The starting design is a 90-residue minibinder whose three helices lie against a largely helical target, a CBF/NF-Y/archaeal histone domain-containing protein from Lichtheimiaceae.

Target sequence: MNNDSSRIRQNIKKRLPSHIDLDKYVEHMIYMDYIMFMERLAEEACKSAQKKKQTKITVDEIMDVTEDVLQEFRG

Starting design: MSLKEKLEKIIEDFFDILASQLKSYLRKYFGDEESDIILEIFENIQEEKKEEMLEILLNMVAGDPEDYGDKIRERGRELREELERLRREE

Predicted complex (target, then binder):
Amino acid sequence: MNNDSSRIRQNIKKRLPSHIDLDKYVEHMIYMDYIMFMERLAEEACKSAQKKKQTKITVDEIMDVTEDVLQEFRG
Amino acid sequence: MSLKEKLEKIIEDFFDILASQLKSYLRKYFGDEESDIILEIFENIQEEKKEEMLEILLNMVAGDPEDYGDKIRERGRELREELERLRREE
Repeated sequence: MNNDSSRIRQNIKKRLPSHIDLDKYVEHMIYMDYIMFMERLAEEACKSAQKKKQTKITVDEIMDVTEDVLQEFRG
Repeated sequence: MSLKEKLEKIIEDFFDILASQLKSYLRKYFGDEESDIILEIFENIQEEKKEEMLEILLNMVAGDPEDYGDKIRERGRELREELERLRREE
């Protein structure tokens, strides 16, 4: 008699704000980390280019900082 | 590796971290059936975001370091404020 889809959705919705659907909730979770990562990556790449006194960011500056920035998000 | 391939690897590494974190969160709070639904939503969303990230990173290459850094920080602040407004509008 139990409806698996209805039960599953009810269990998830107990943990969500009533006005935000599930797709939006997942999107917002990803969006938070996505923006933070892009900010940190851009900031560190810009610092790297400025230390080298370059007038442009190259892929080298991005690659130089990537592992350190990724580590910020692992833990 | 080419420029595009290098940037794609960064993006893939980032989304691998997100997937691992989401799975850890889902294991803690939801059953298998709920987790499958949420992970499917994540997988559908990440492909669009990967394309957006690649475009942003390609535009960052050759950009003015001072100007581009300021624009990214401003956009991040605006988006965080938008998220806070959405949460307050229950």

Binder helix 1 rests I10, F14 and I17 on a surface that includes target F37, L70 and F73. Helix 2 runs from target I8 and I12 past V26, Y34 and M38 to I57, and helix 3 covers target Y31 and I35. All structures and binding effects here are model predictions, and experiments might show otherwise. Edits always name binder residues, and each round is compared with the parent sequence, the best design so far.

## Round 1

What do I17→V, I41→T, I56→N and A62→E do together?

Computed binding holds level, so the parent sequence stays. T41 keeps the contacts with target L22, D23 and V26, and E62 keeps the backbone hydrogen bond to target I57, which needs no particular side chain. V17 lets go of target L70, while N56 trades packing on target M38 for a hydrogen bond to Y34.

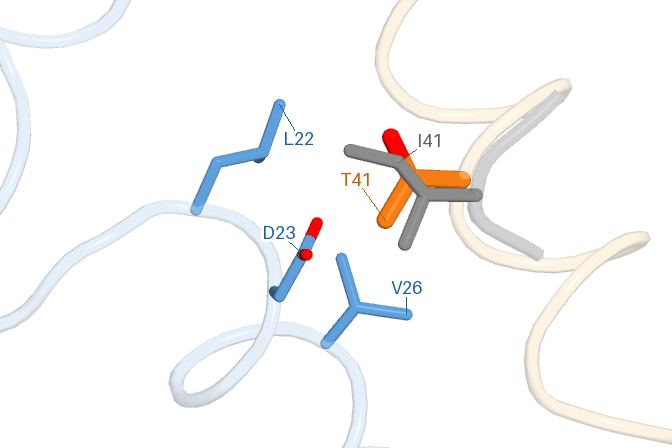
I41→T beside target L22, D23 and V26, with the old side chain gray, the new one orange and the target blue. These views use one predicted model apiece and draw its polar contacts as dashes; the description keeps to bonds found in a majority of the models.

## Round 2

How does the binder respond to E34→Y, F42→L and R80→M?

The modelled interaction gets weaker, and the edits are dropped. E34 lay against target I8 and I12 and hydrogen-bonded to N11, whereas the bulkier tyrosine finds no steady partner. M80 exchanges a salt bridge with target E39 for packing on M32, and L42 still touches target I30. The binder also loses its links to target R7 and R15 from E33 and Y29, suggesting a wider disturbance.

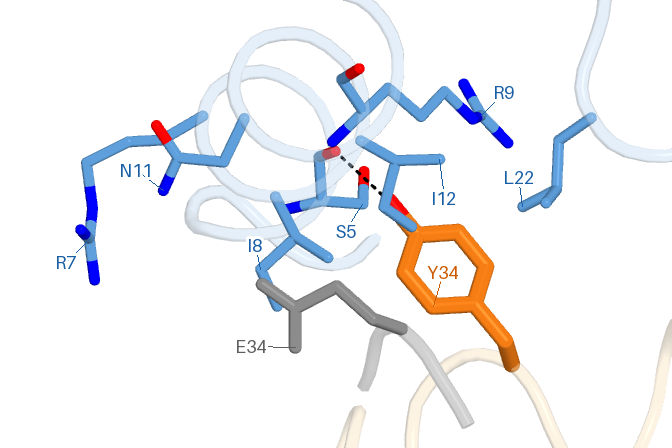
E34→Y near target I8, N11 and I12.

## Round 3

What comes of I38→M, I56→N and I72→V?

Computed binding goes up, and this becomes the parent sequence. Binder I38 touched only target I12, but the longer, flexible methionine also reaches L22, Y25 and V26. N56 again hydrogen-bonds to target Y34, while V72 gives up most of isoleucine's contact with target M38, E39 and A42. Better filling at position 38 is a plausible reason, though no edit is tested alone.

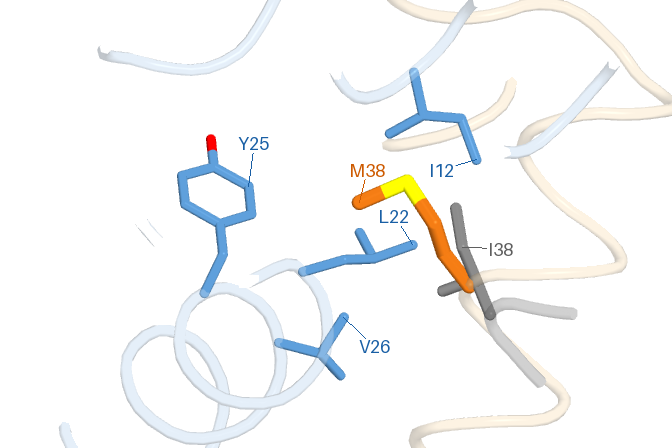
I38→M among target I12, L22, Y25 and V26.

## Round 4

What happens with F30→E, I37→S, F42→M and N56→D?

The calculation strongly disfavors the set, which is discarded. Binder F30 lay against target R15, and I37 against target S5, I8, R9 and I12. Neither polar replacement holds a steady contact, so lost nonpolar cover is the likely cost. M42 and D56 keep their predecessors' partners, target I30 and Y34.

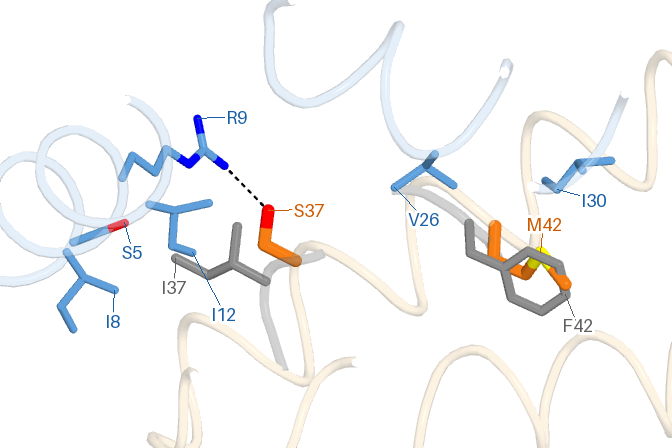
I37→S and F42→M with target S5, I8, R9, I12 and I30.

## Round 5

How do F14→W, I45→M, L57→I and V61→D fare?

Computed binding falls sharply, leaving the parent sequence in place. W14 keeps target D33, Y34, F37 and L70, while M45 and the binder's new I57 add partners. However, binder I10 loses target F37, and D13 loses target L70. The larger ring may crowd its helix 1 neighbors, and D61 puts a charge near nonpolar target V59, but the contacts do not settle the cause.

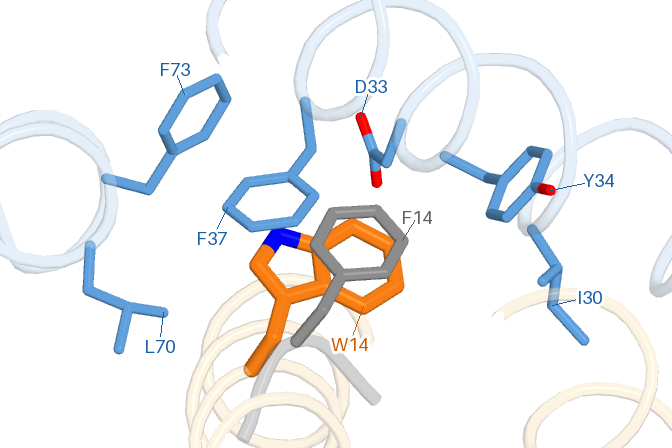
F14→W with target D33, Y34, F37 and L70.

## Round 6

What is the effect of L22→I, E52→K, L57→V and V72→D?

They are computed to be highly unfavorable and are not kept. K52 loses glutamate's hydrogen bond to target Y31, and D72 forms one there instead. V57 still meets target M38, and I22 only grazes the target. More distant packing on target I12, F37 and V59 slips, perhaps because a charge at 72 or a shorter side chain at 57 shifts the helices.

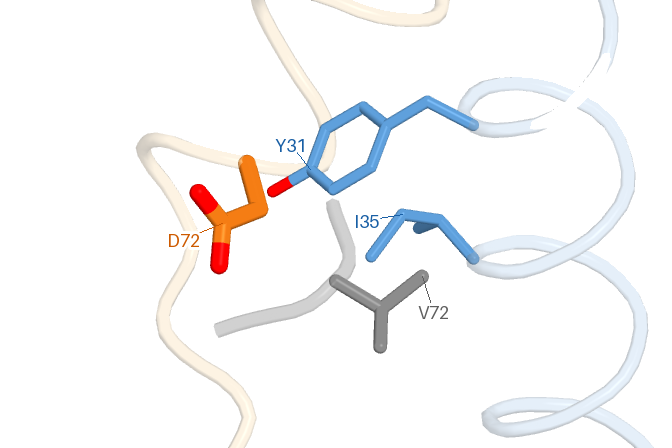
V72→D near target Y31 and I35, with the old binder laid onto the new pose.

## Round 7

Where do I37→A, A62→V, L83→F and L86→Q lead?

The modelled interaction weakens, so the parent sequence stands. Alanine at 37 only brushes target I8 and I12, echoing round 4 and suggesting that this patch needs a sizeable side chain. V62 loses the backbone bond to target I57, F83 loses target M32, and Q86 gives up a faint contact with target H19.

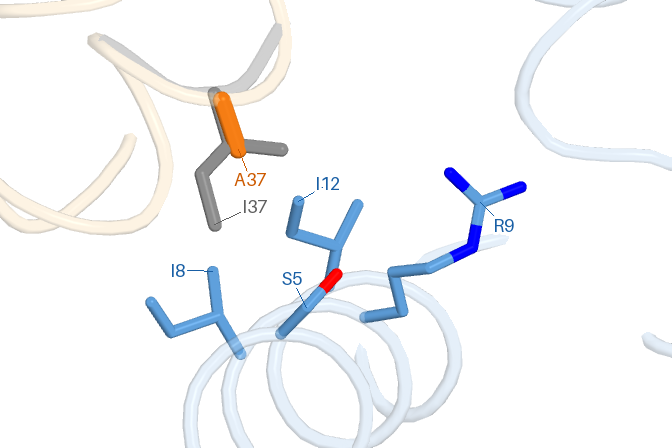
I37→A facing target S5, I8, R9 and I12.

## Round 8

What follows from Q21→N, K49→I, E52→H and E90→S?

The calculation favors this combination, making it the new parent sequence. The shorter amide of N21 hydrogen-bonds to the backbone of target G75 as well as F73. I49 gives up a salt bridge with target E27 to pack on I30, Y31 and Y34, a surface well suited to a nonpolar side chain. H52 moves from target Y31 to bond with and lie against Y34, while S90 loosens from target P17. The credit cannot be divided.

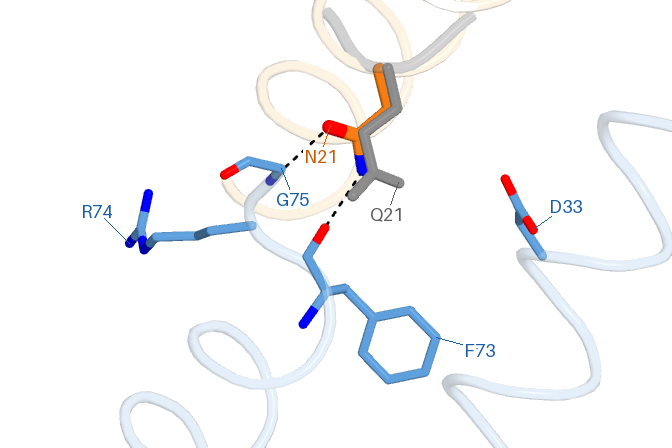
Q21→N beside target F73, R74 and G75.

## Round 9

What do I17→N, L26→N and R85→L bring?

Computed binding goes down, and none is carried forward. N17 replaces packing on target L70, F73 and R74 with a hydrogen bond to the backbone of F73, possibly a poor trade. Position 26 stays at the edge of the interface, though its lost leucine could matter to the binder's fold. Position 85 has no steady contact either way.

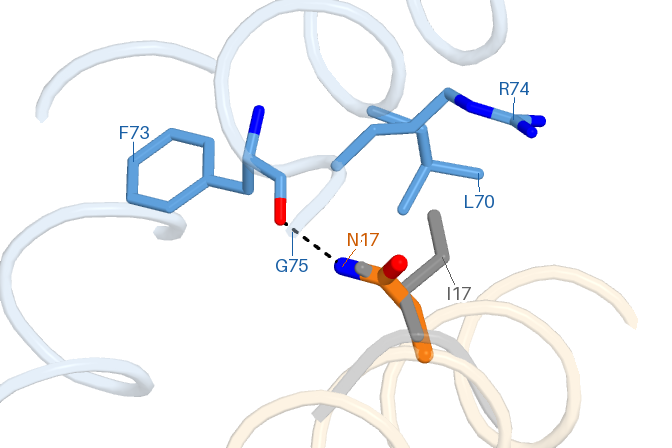
I17→N with target L70, F73 and R74.

## Round 10

How does the design take I17→Q, E33→R, V61→Q and L86→K?

The calculation shows no real preference, and the parent sequence remains. Q17 both touches and hydrogen-bonds to target R74, so position 17 can accept a polar residue. R33 now sits near the like charge of target R7 but forms a salt bridge with D4, which may compensate. Q61 stays on target V59, and K86 makes no steady contact.

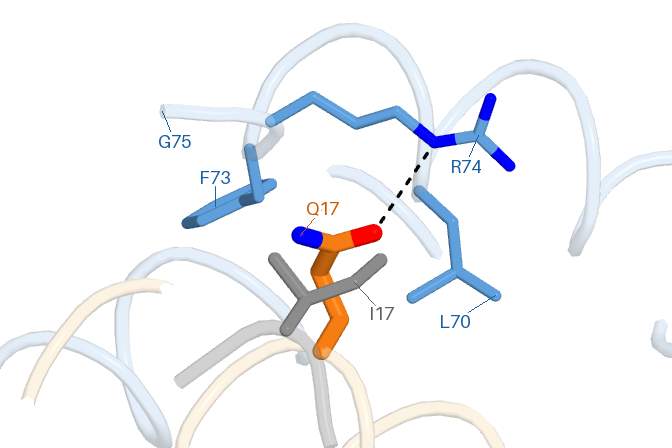
I17→Q with target L70, F73 and R74.

## Round 11

What results from L3→T, F14→W, Y29→F and L57→Y?

The modelled interaction gets much weaker, and the set is dropped. Each edited position keeps its partners, with Y57 adding target L41, yet binder I49 and H52 lose packing and a hydrogen bond, respectively, at target Y34. Larger rings near that tyrosine may be crowding it. As in round 5, W14 comes with an edit at 57, so their effects cannot be separated.

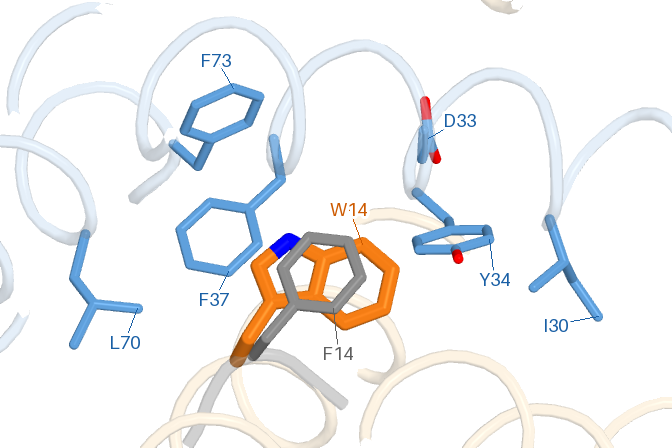
F14→W among target D33, Y34, F37 and L70.

## Round 12

What about I10→V, M38→I, L79→M and E89→S?

Computed binding is essentially unchanged, and so is the parent sequence. V10 still meets target F37, M63 and T66, M79 keeps target Y31 and I35, and S89 loses only a glancing contact. Binder I38 retreats to target I12 alone. Either methionine matters less than round 3 suggests, or new packing by binder L7 and F15 makes up for it.

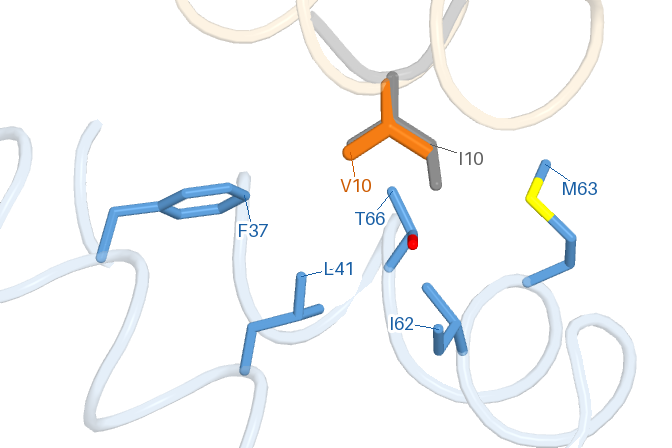
I10→V with target F37, M63 and T66.

## Round 13

How do L3→Q, R80→Q and R87→L play out?

The modelled interaction is about as strong as before, and the edits are not adopted. Q3 stays on target V59, and L87 picks up target P17. Q80 loses both target M32 and the salt bridge to E39, which suggests that this bridge is dispensable.

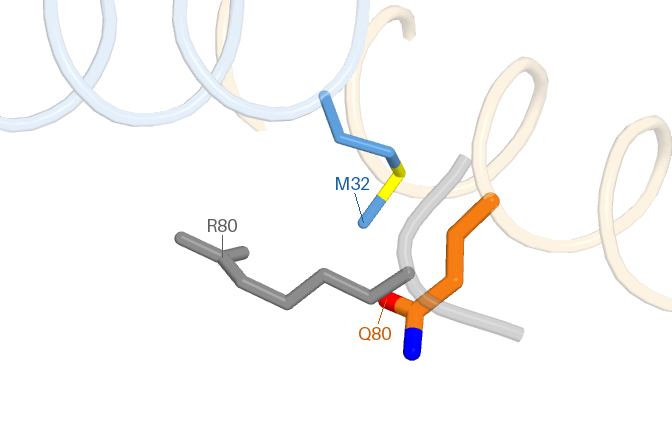
R80→Q near target M32, with the old binder laid onto the new pose.

## Round 14

What does the calculation make of L18→A, E34→Q, V61→K and L79→N?

It disfavors them, so the parent sequence is retained. A18 no longer reaches target D33, N79 loses target Y31, and K61 shifts from target V59 to T58. Q34 keeps target I8 and I12. Thinner nonpolar packing at several sites probably explains the decline.

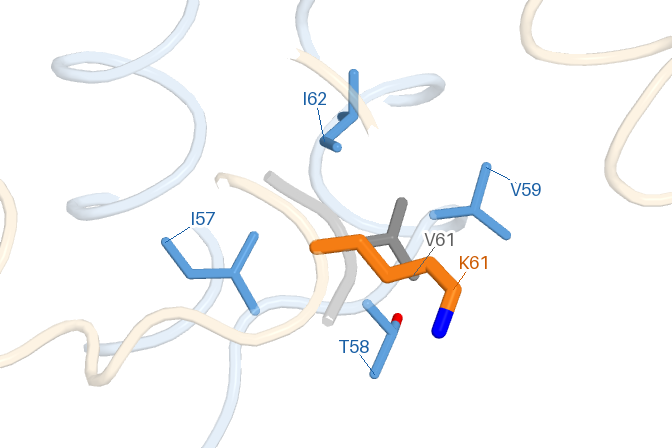
V61→K near target T58 and V59.

## Round 15

What happens when I10→V, D13→A and I17→V are combined?

Computed binding hardly moves, and the parent sequence carries on. Both valines keep their isoleucines' partners, target F37, M63 and T66 for V10 and target L70, F73 and R74 for V17. A13 only skims target L70. These helix 1 sites appear to tolerate modest trimming.

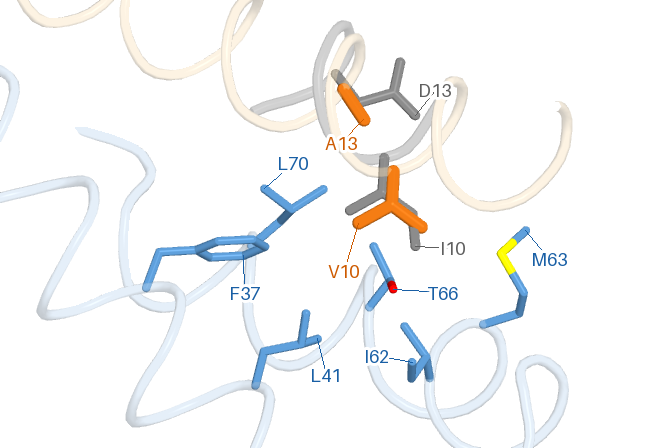
I10→V and D13→A with target F37, M63, T66 and L70.

## Round 16

How do I17→W, L18→E, M38→N and V61→A turn out?

Computed binding drops steeply, and the edits are discarded. E18 brings a negative charge close to target D33, where leucine posed no repulsion. W17 trades target R74 for D33, and N38 loses target I12 and Y25 while only grazing L22 and V26. A61 keeps target V59. Repulsion, crowding and lost packing could all contribute.

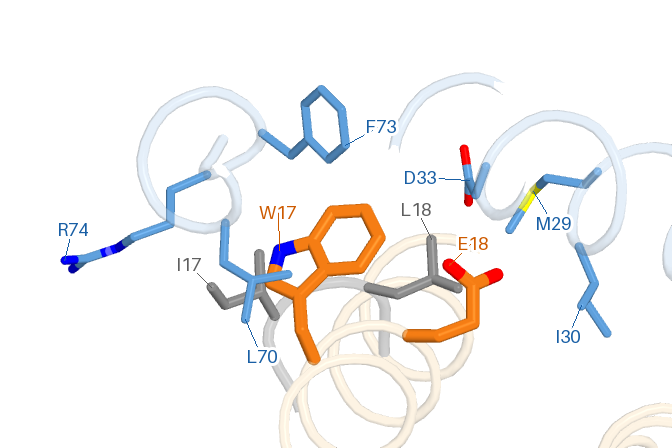
I17→W and L18→E with target I30, D33, L70 and F73.

## What the target wants

The best design comes from round 8 and carries Q21→N, I38→M, K49→I, E52→H, I56→N, I72→V and E90→S. Its interface is confidently predicted, and its computed binding is stronger than the start's.

Final design: MSLKEKLEKIIEDFFDILASNLKSYLRKYFGDEESDIMLEIFENIQEEIKEHMLENLLNMVAGDPEDYGDKVRERGRELREELERLRRES

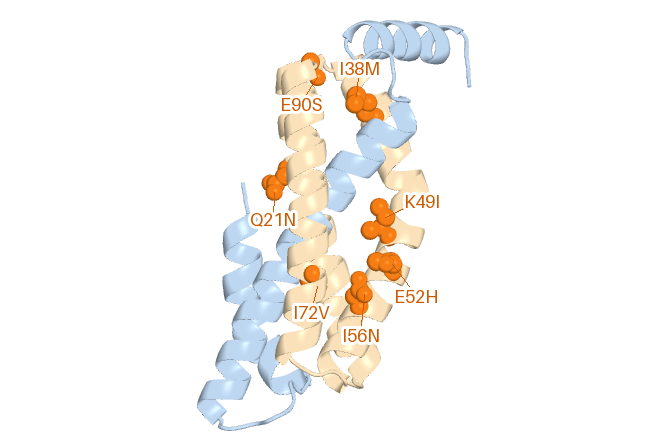
The whole final complex, with the target pale blue, the binder pale orange and side chains that differ from the start as orange spheres.

The predictions favor broad nonpolar contact, though every lesson rests on grouped edits. On binder helix 1, that means isoleucine or valine at 10, phenylalanine at 14 against target Y34 and F37, and leucine at 18. On helix 2, it means isoleucine at 37 and methionine or isoleucine at 38 over target I12, isoleucine at 49 by target Y31 and Y34, and leucine at 57 on target M38. Binder F30 and leucine or methionine at 79 complete the cover.

Polar groups are favored where they find a partner, with binder N21 at the target's terminal backbone and H52 and N56 at target Y34. Position 17 accepts isoleucine, valine or glutamine, and the salt bridges from 49 and 80 appear expendable. The calculations point away from tryptophan at 14 or 17, small residues at 37, replacing L57, charges at 61 or 72, and an acid at 18 beside target D33.